# Tuning a nanobody against ribosomal protein uS15

The target is the bacterial small ribosomal subunit protein uS15: MISKQEKKLLVKKYGKNEKDTGNAFVQVALLTHDIEKLKPHFQANPKDFHSRRGFLAKITQRKTLLAYLKKNDPETYLKCLEEFKLRK

The starting nanobody, numbered sequentially along its chain: QVQLVESGGGLVQSGDSLRLSCTASGRISDMLWIGWYRQAPGKRRELVADITQKGKLNYADSVKGRFTISRDNTKDTVYLQMNSLKPEDTAVYYCNALDFESLDEYWGKGTQVTVSS

Backbone model:
């Protein structure tokens, strides 16, 4: 789980300001950070079912946001793919 | 896109053994996890067993001691050895995997296992 401090830094980095938490690009960044932080956990700890459900939910949430961006803001969608090294 | 193909299901009697195989069209070593779910009629799909990318094993309590999951990365195949089968093990068994990099989730079409008393 992202810390409160890490969240503020990511929102500032990818948003208009540190309070721009609803921005879709920012939300993809936050989800990507959480997903990448959790991957090593699941390589080693298969039995944490609560974290697994949350992990899969984050993946789905990111896919939904990316689909939204692809349809409604293709420029930002492409920036997400490039910045976060995602495949189409 | 990875395809998962199950085989080895069938009709057996209580106490019998079966071995299921799941062959992937891609590298199973690239999967964060790969394994088996099952779904009996009128029930929710449940995890049976899986293997993480680093080789850690996970089993549902209901099958511990009776089922063994294993993999052969050179054949991109995951096996489920099912011993001491019971009628309650009757279900469609599905292979499932999550790719480590793409985070794509894959499901096989399933193979029926029926255990008669």
């Amino acid at each position: 789980m992202i810390s409160k401090q890490e969240k503020k830094l990511l929102v500032k980095k990818y948003g208009k300001n540190e309070k721009d938490t609803g921005n879709a690009f920012v939300q993809v960044a936050l989800l990507t950070h959480d997903i990448e932080k959790l991957k090593p956990h699941f390589q080693a700890n298969p039995k944490d079912f609560h974290s697994r459900r949350g992990f899969l939910a984050k993946i789905t949430q990111r896919k939904t946001l990316l689909a939204y961006l692809k349809k409604n803001d293709p420029e930002t969608y492409l920036k997400c793919l490039e910045e976060f090294k995602l495949r189409k | 896109q990875v395809q998962l193909v199950e085989s080895g299901g069938g009709l057996v009697q209580s106490g019998d053994s079966l071995r299921l195989s799941c062959t992937a069209s891609g590298r199973i070593s690239d999967m964060l996890w790969i394994g088996w779910y099952r779904q009996a009629p009128g029930k929710r799909r449940e995890l049976v067993a899986d293997i993480t990318q680093k080789g850690k094993l996970n089993y549902a309590d209901s099958v511990k001691g009776r089922f063994t999951i294993s993999r052969d990365n050179t054949k991109d195949t995951v096996y489920l050895q099912m011993n001491s089968l019971k009628p309650e093990d009757t279900a469609v068994y599905y292979c499932n995997a999550l790719d480590f990099e793409s985070l794509d989730e894959y499901w096989g079409k399933g193979t029926q296992v029926t255990v008669s008393s």

Every structure and outcome here comes from computational prediction, not measurement.

## Asparagine 58 to histidine, phenylalanine 100 to serine

The binder's Asn58, in CDR2, rests against target Pro46. In CDR3, Phe100 touches target Lys39 and Gln43, and its backbone hydrogen-bonds to Lys39.

Predicted affinity is essentially unchanged, so the starting design remains the parent sequence. His58 also reaches target Lys47, while Ser100 loses the packing but keeps the backbone bond. The phenyl ring may be dispensable, or the substitutions may offset each other.

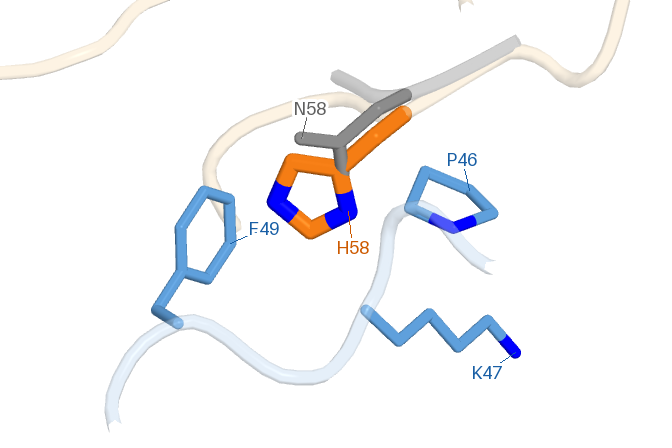
Asparagine 58 to histidine, with the old side chain gray, the new one orange, and target Pro46, Lys47 and Phe49 blue. Throughout, dashed lines are the polar contacts of just the one model drawn; the text goes by what most predictions agree on, which may be fewer bonds.

## Tryptophan 33 to phenylalanine, lysine 54 to glutamine

Trp33, in CDR1, lies against target Phe42, Arg52, Phe55 and Leu56. Lys54, in CDR2, touches target Gln43.

The variant underperforms in silico. Gln54 still meets Gln43, but Phe33 no longer reaches Phe55 or Leu56, and binder Leu98 also loses Leu56. The smaller ring probably underfills this largely hydrophobic patch.

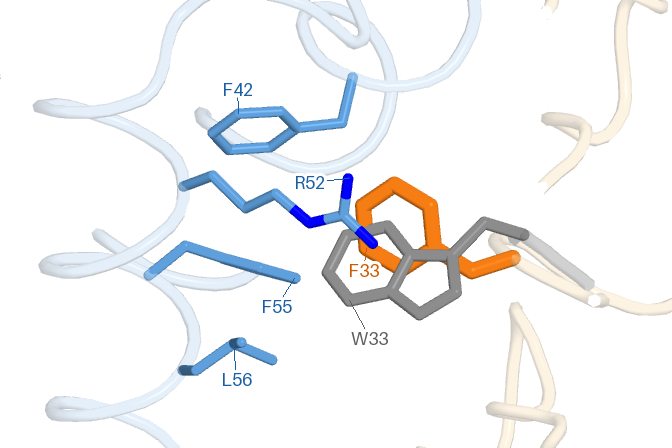
Tryptophan 33 to phenylalanine, beside target Phe42, Arg52, Phe55 and Leu56.

## Leucine 32 to aspartate, asparagine 58 to histidine

CDR1's Leu32 contacts target Phe42, Gln43 and Phe55, while binder Asn58 sits on target Pro46.

Predicted affinity falls sharply, and the nanobody can no longer be placed reliably. Since His58 is tolerated in the first variant, Asp32 is the likelier culprit: burying a carboxylate against aromatic rings is costly.

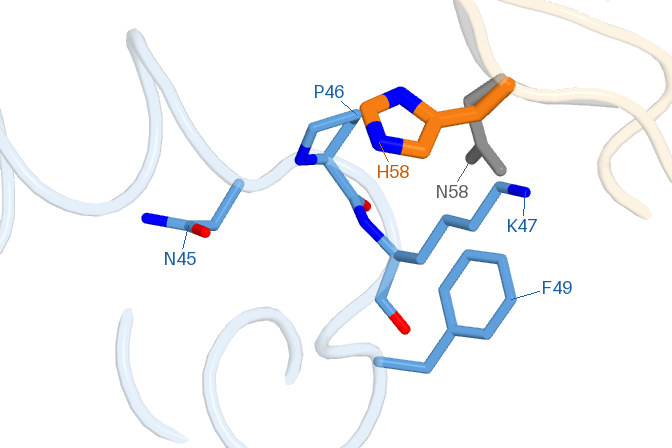
Asparagine 58 to histidine, overlaid on the parent's pose near target Pro46, Lys47 and Phe49.

## Aspartate 99 to histidine, phenylalanine 100 to glycine

In CDR3, Asp99 has no consistent target contact, while Phe100 leans on target Lys39 and Gln43.

The variant performs about as well as the parent sequence in silico and is not kept. His99 finds no stable partner, and Gly100 retains the backbone bond to Lys39, suggesting that the main chain is what matters at position 100.

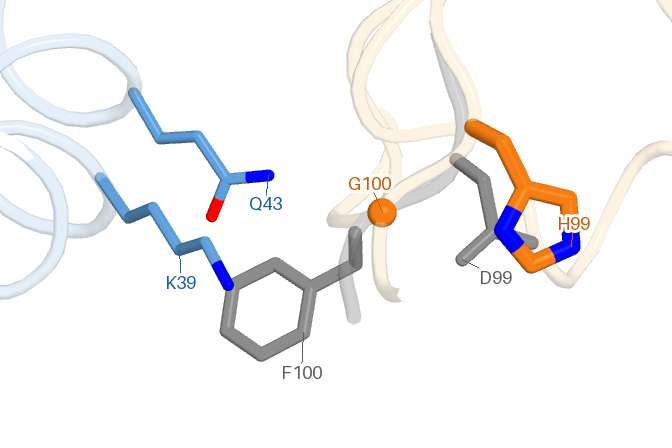
Phenylalanine 100 to glycine and aspartate 99 to histidine, with target Lys39 and Gln43.

## Aspartate 50 to threonine, lysine 54 to proline

Within CDR2, Asp50 forms a salt bridge with target Arg52, and Lys54 touches target Gln43.

This pair is predicted to boost binding, and both substitutions enter the parent sequence. Thr50 hydrogen-bonds to Arg52 and packs against it, Pro54 keeps the Gln43 contact, and binder Asn58 now reaches target Lys47. Threonine may be cheaper to bury than aspartate, and proline may stiffen the loop, but their contributions cannot be separated.

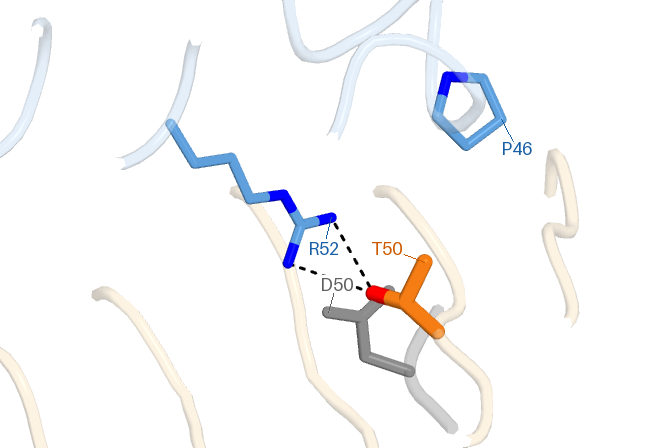
Aspartate 50 to threonine, with target Pro46 and Arg52.

## Phenylalanine 100 to serine

This time the binder's Phe100, whose ring lies against target Lys39 and Gln43, changes alone.

Predicted affinity rises, and Ser100 is carried forward. Only the backbone bond to Lys39 remains, so the contacts do not explain the gain. A small polar residue may suit this loop better, though apparently only in some contexts, since serine brings no net benefit in the first variant.

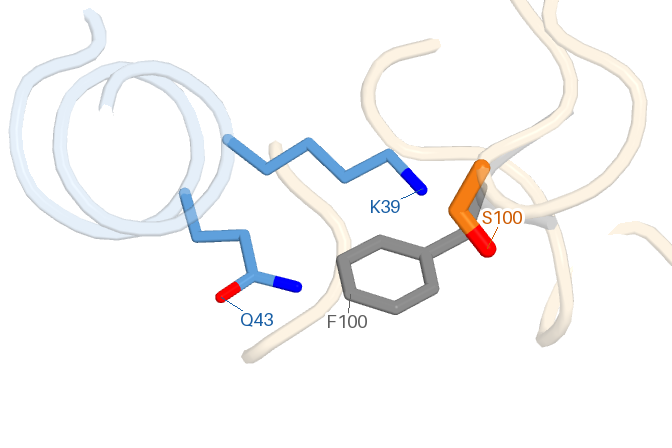
Phenylalanine 100 to serine, beside target Lys39 and Gln43.

## Serine 100 to threonine, glutamate 105 to proline

Ser100 makes its backbone bond to target Lys39, and Glu105, further along CDR3, touches target Leu56.

The variant badly underperforms in silico, with no dependable binding orientation. Position 100 accepts residues as different as glycine and phenylalanine, so suspicion falls on Pro105, which removes a backbone NH and could distort the loop.

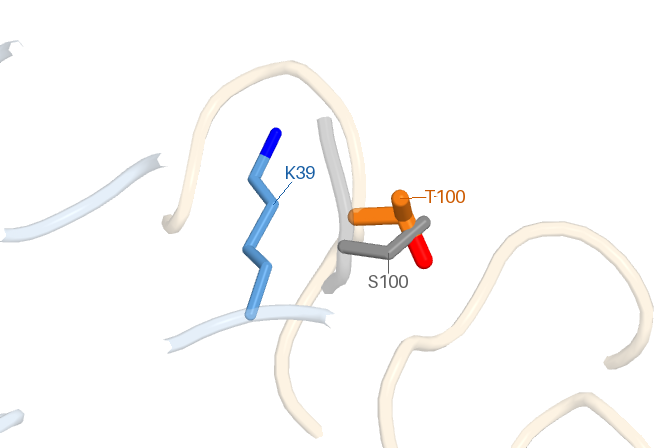
Serine 100 to threonine, next to target Lys39.

## Leucine 103 to lysine

CDR3's Leu103 nestles against target Lys39 and Ile59, and its backbone hydrogen-bonds to target Lys63.

This single substitution is predicted to diminish binding severely, leaving the complex's geometry uncertain. The likely problem is a positive charge placed on a hydrophobic contact flanked by target lysines.

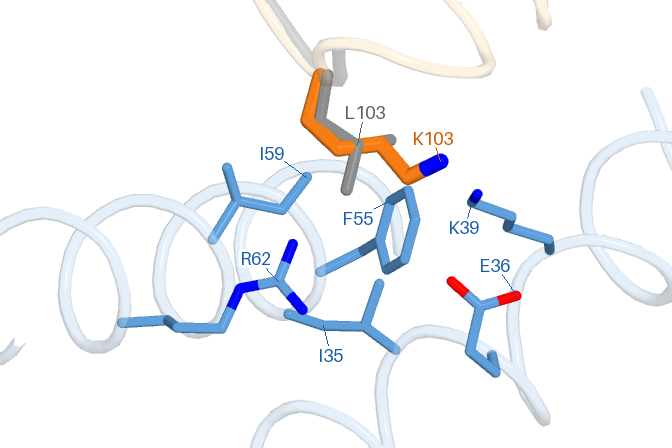
Leucine 103 to lysine, overlaid on the parent's pose among target Ile35, Lys39, Phe55, Ile59 and Arg62.

## Threonine 52 to valine, glutamate 101 to methionine

Thr52, in CDR2, touches target Gln43 and Pro46 and hydrogen-bonds to the Gln43 backbone. CDR3's Glu101 only grazes target Lys39 and Arg87.

Predicted affinity falls. Val52 keeps only Pro46, Met101 stays peripheral, and binder Leu32, Pro54 and Lys56 lose some packing. Valine has threonine's shape without its hydroxyl, making the missing hydrogen bond a plausible cause.

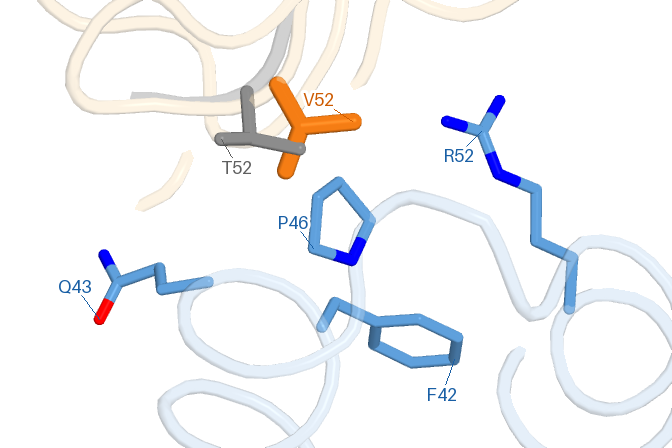
Threonine 52 to valine, with target Phe42, Gln43, Pro46 and Arg52.

## Tryptophan 33 to isoleucine, proline 54 to serine

The binder's Trp33 spans the target patch around Phe42 and Phe55, and its Pro54 meets target Gln43.

In silico, the variant underperforms by a wide margin and has no credible docked position. Isoleucine probably cannot replace the broad, flat indole, and serine may also loosen CDR2.

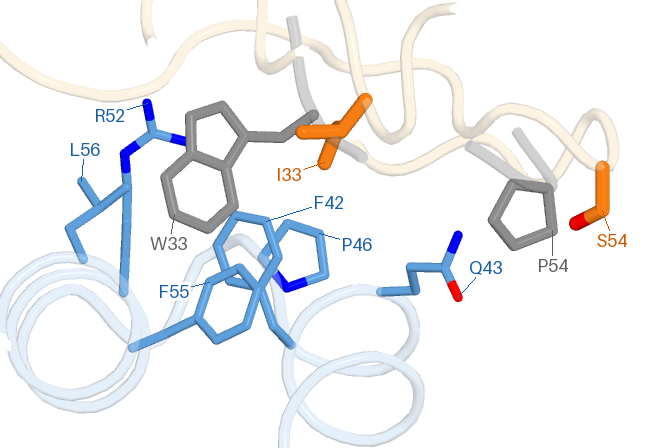
Tryptophan 33 to isoleucine and proline 54 to serine, with target Phe42, Gln43, Arg52 and Phe55.

## Tryptophan 33 to aspartate, asparagine 58 to glutamate

Binder Trp33 touches target Arg52 as well as its hydrophobic neighbors. Binder Asn58 contacts target Pro46 and Lys47 and hydrogen-bonds to the Pro46 backbone.

Predicted affinity falls steeply, and no well-defined complex emerges. Although both acids could meet basic partners, that probably cannot repay the loss of tryptophan's nonpolar surface.

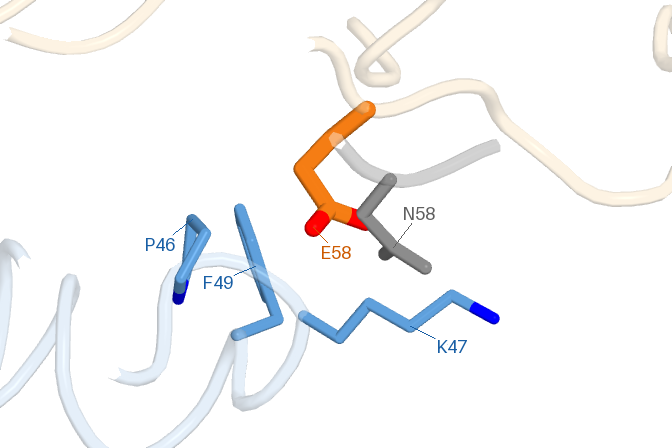
Asparagine 58 to glutamate, near target Pro46, Lys47 and Phe49.

## Leucine 57 to isoleucine, asparagine 58 to histidine

In CDR2, Leu57 merely brushes target Pro46, while Asn58 bonds to that residue's backbone and lies against it and target Lys47.

The variant outperforms the parent sequence in silico and replaces it. Ile57 remains marginal, while His58 trades the hydrogen bond for added contact with target Phe49. The imidazole ring may cover this surface better, though Ile57 could help indirectly.

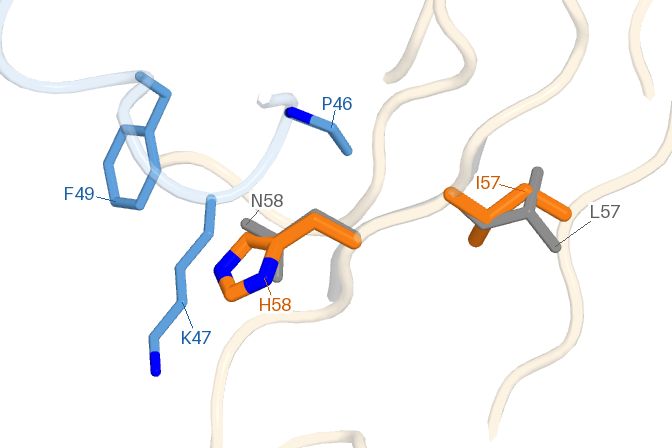
Asparagine 58 to histidine and leucine 57 to isoleucine, with target Pro46, Lys47 and Phe49.

## Tryptophan 33 to tyrosine, threonine 52 to isoleucine

Binder Trp33 covers target Phe42, Arg52, Phe55 and Leu56, and binder Thr52 bonds to the backbone of target Gln43.

Together, the substitutions are predicted to diminish binding greatly. Tyr33 touches only target Phe49 and Arg52, Ile52 lacks the hydrogen bond, and target Arg52 switches from binder Thr50 to binder Tyr37. The interface seems to rearrange without making up for its lost anchors.

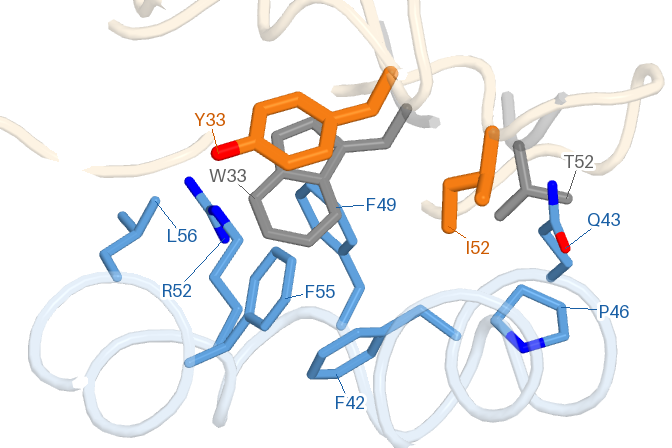
Threonine 52 to isoleucine and tryptophan 33 to tyrosine, with target Phe42, Gln43, Phe49, Arg52 and Phe55.

## Threonine 52 to glutamine, proline 54 to tyrosine

Both CDR2 residues touch target Gln43, with Thr52 also bonding to its backbone and contacting target Pro46.

The result is a large fall in predicted affinity. Tyr54 still meets Gln43, but Gln52 retains only Pro46. Polarity alone seems insufficient, as glutamine is probably too long to reproduce threonine's bond. Losing proline may add to the cost.

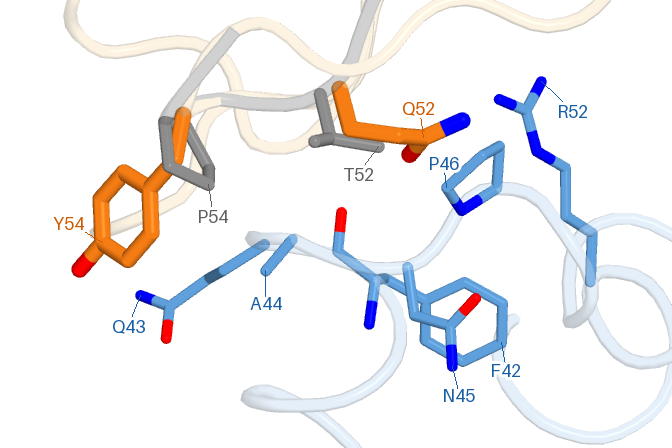
Threonine 52 to glutamine and proline 54 to tyrosine, near target Gln43, Ala44, Pro46 and Arg52.

## Serine 100 to tryptophan, leucine 103 to phenylalanine

In CDR3, Ser100 bonds to target Lys39 through its backbone. Leu103 touches target Lys39 and Ile59 and makes a backbone bond to target Lys63.

This variant underperforms in silico. Trp100 adds packing against Lys39, Phe103 gains target Ile35 and Phe55, and binder Glu101 forms a salt bridge with target Arg87. However, the Lys63 bond disappears, perhaps because the bulky rings displace the loop. More contact need not mean a better fit.

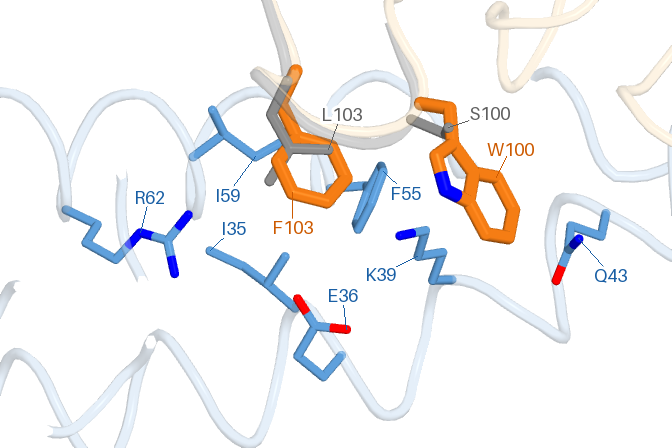
Leucine 103 to phenylalanine and serine 100 to tryptophan, with target Ile35, Lys39, Phe55 and Ile59.

## Proline 54 to lysine, histidine 58 to asparagine

These substitutions restore starting residues in CDR2, where Pro54 touches target Gln43 and His58 covers target Pro46, Lys47 and Phe49.

The reversal is predicted to diminish binding. Lys54 adds contact with target Ala44 and a backbone-to-backbone bond with Gln43, while Asn58 regains its Pro46 bond but loses Phe49. Histidine's packing, proline's rigidity or both may outweigh those hydrogen bonds.

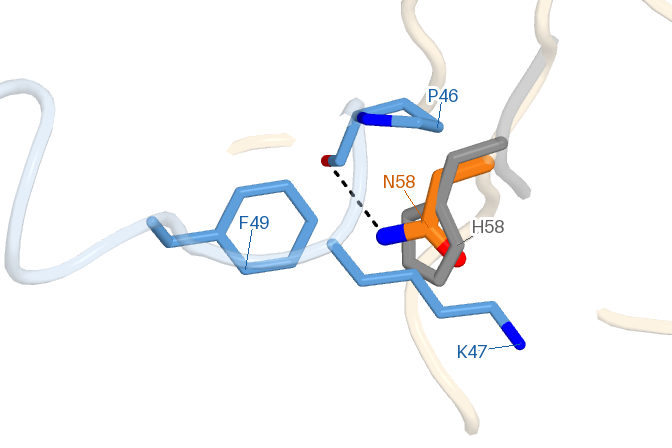
Histidine 58 to asparagine, beside target Pro46, Lys47 and Phe49.

## The final design

The best design carries aspartate 50 to threonine, lysine 54 to proline, leucine 57 to isoleucine, asparagine 58 to histidine and phenylalanine 100 to serine. It far outperforms the starting nanobody in silico, and its interface is predicted with confidence.

Its sequence: QVQLVESGGGLVQSGDSLRLSCTASGRISDMLWIGWYRQAPGKRRELVATITQPGKIHYADSVKGRFTISRDNTKDTVYLQMNSLKPEDTAVYYCNALDSESLDEYWGKGTQVTVSS

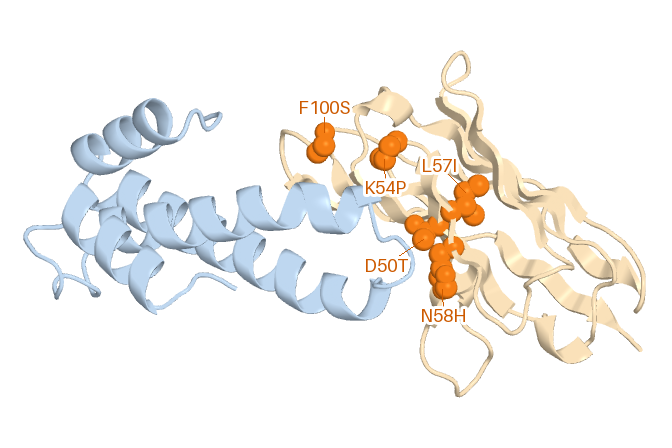
The final complex, with the target pale blue, the binder pale orange and the side chains that differ from the start as orange spheres.

## What uS15 wants from a binder

The predictions favor a hydrophobic center on the target's helices. Binder Trp33 covers target Phe42, Arg52, Phe55 and Leu56, supported by binder Leu32 and Leu98. Every variant replacing this tryptophan fares worse, although each also carries another substitution.

In CDR2, they favor short hydroxyl-bearing side chains: Thr50 for target Arg52, and Thr52 for the backbone of target Gln43. The preferred combination also puts Pro54 against Gln43 and His58 across target Pro46, Lys47 and Phe49.

In CDR3, they favor a small serine at 100 and a leucine at 103 against target Ile59. This preserves the loop's backbone bonds to target Lys39 and Lys63, while binder Asp104 forms a salt bridge with Lys63.

The clearest thing to avoid is lysine at binder position 103. Paired substitutions also argue against acids at 32 or 33, replacing Thr52, proline at 105, and bulky aromatics at 100 and 103 together.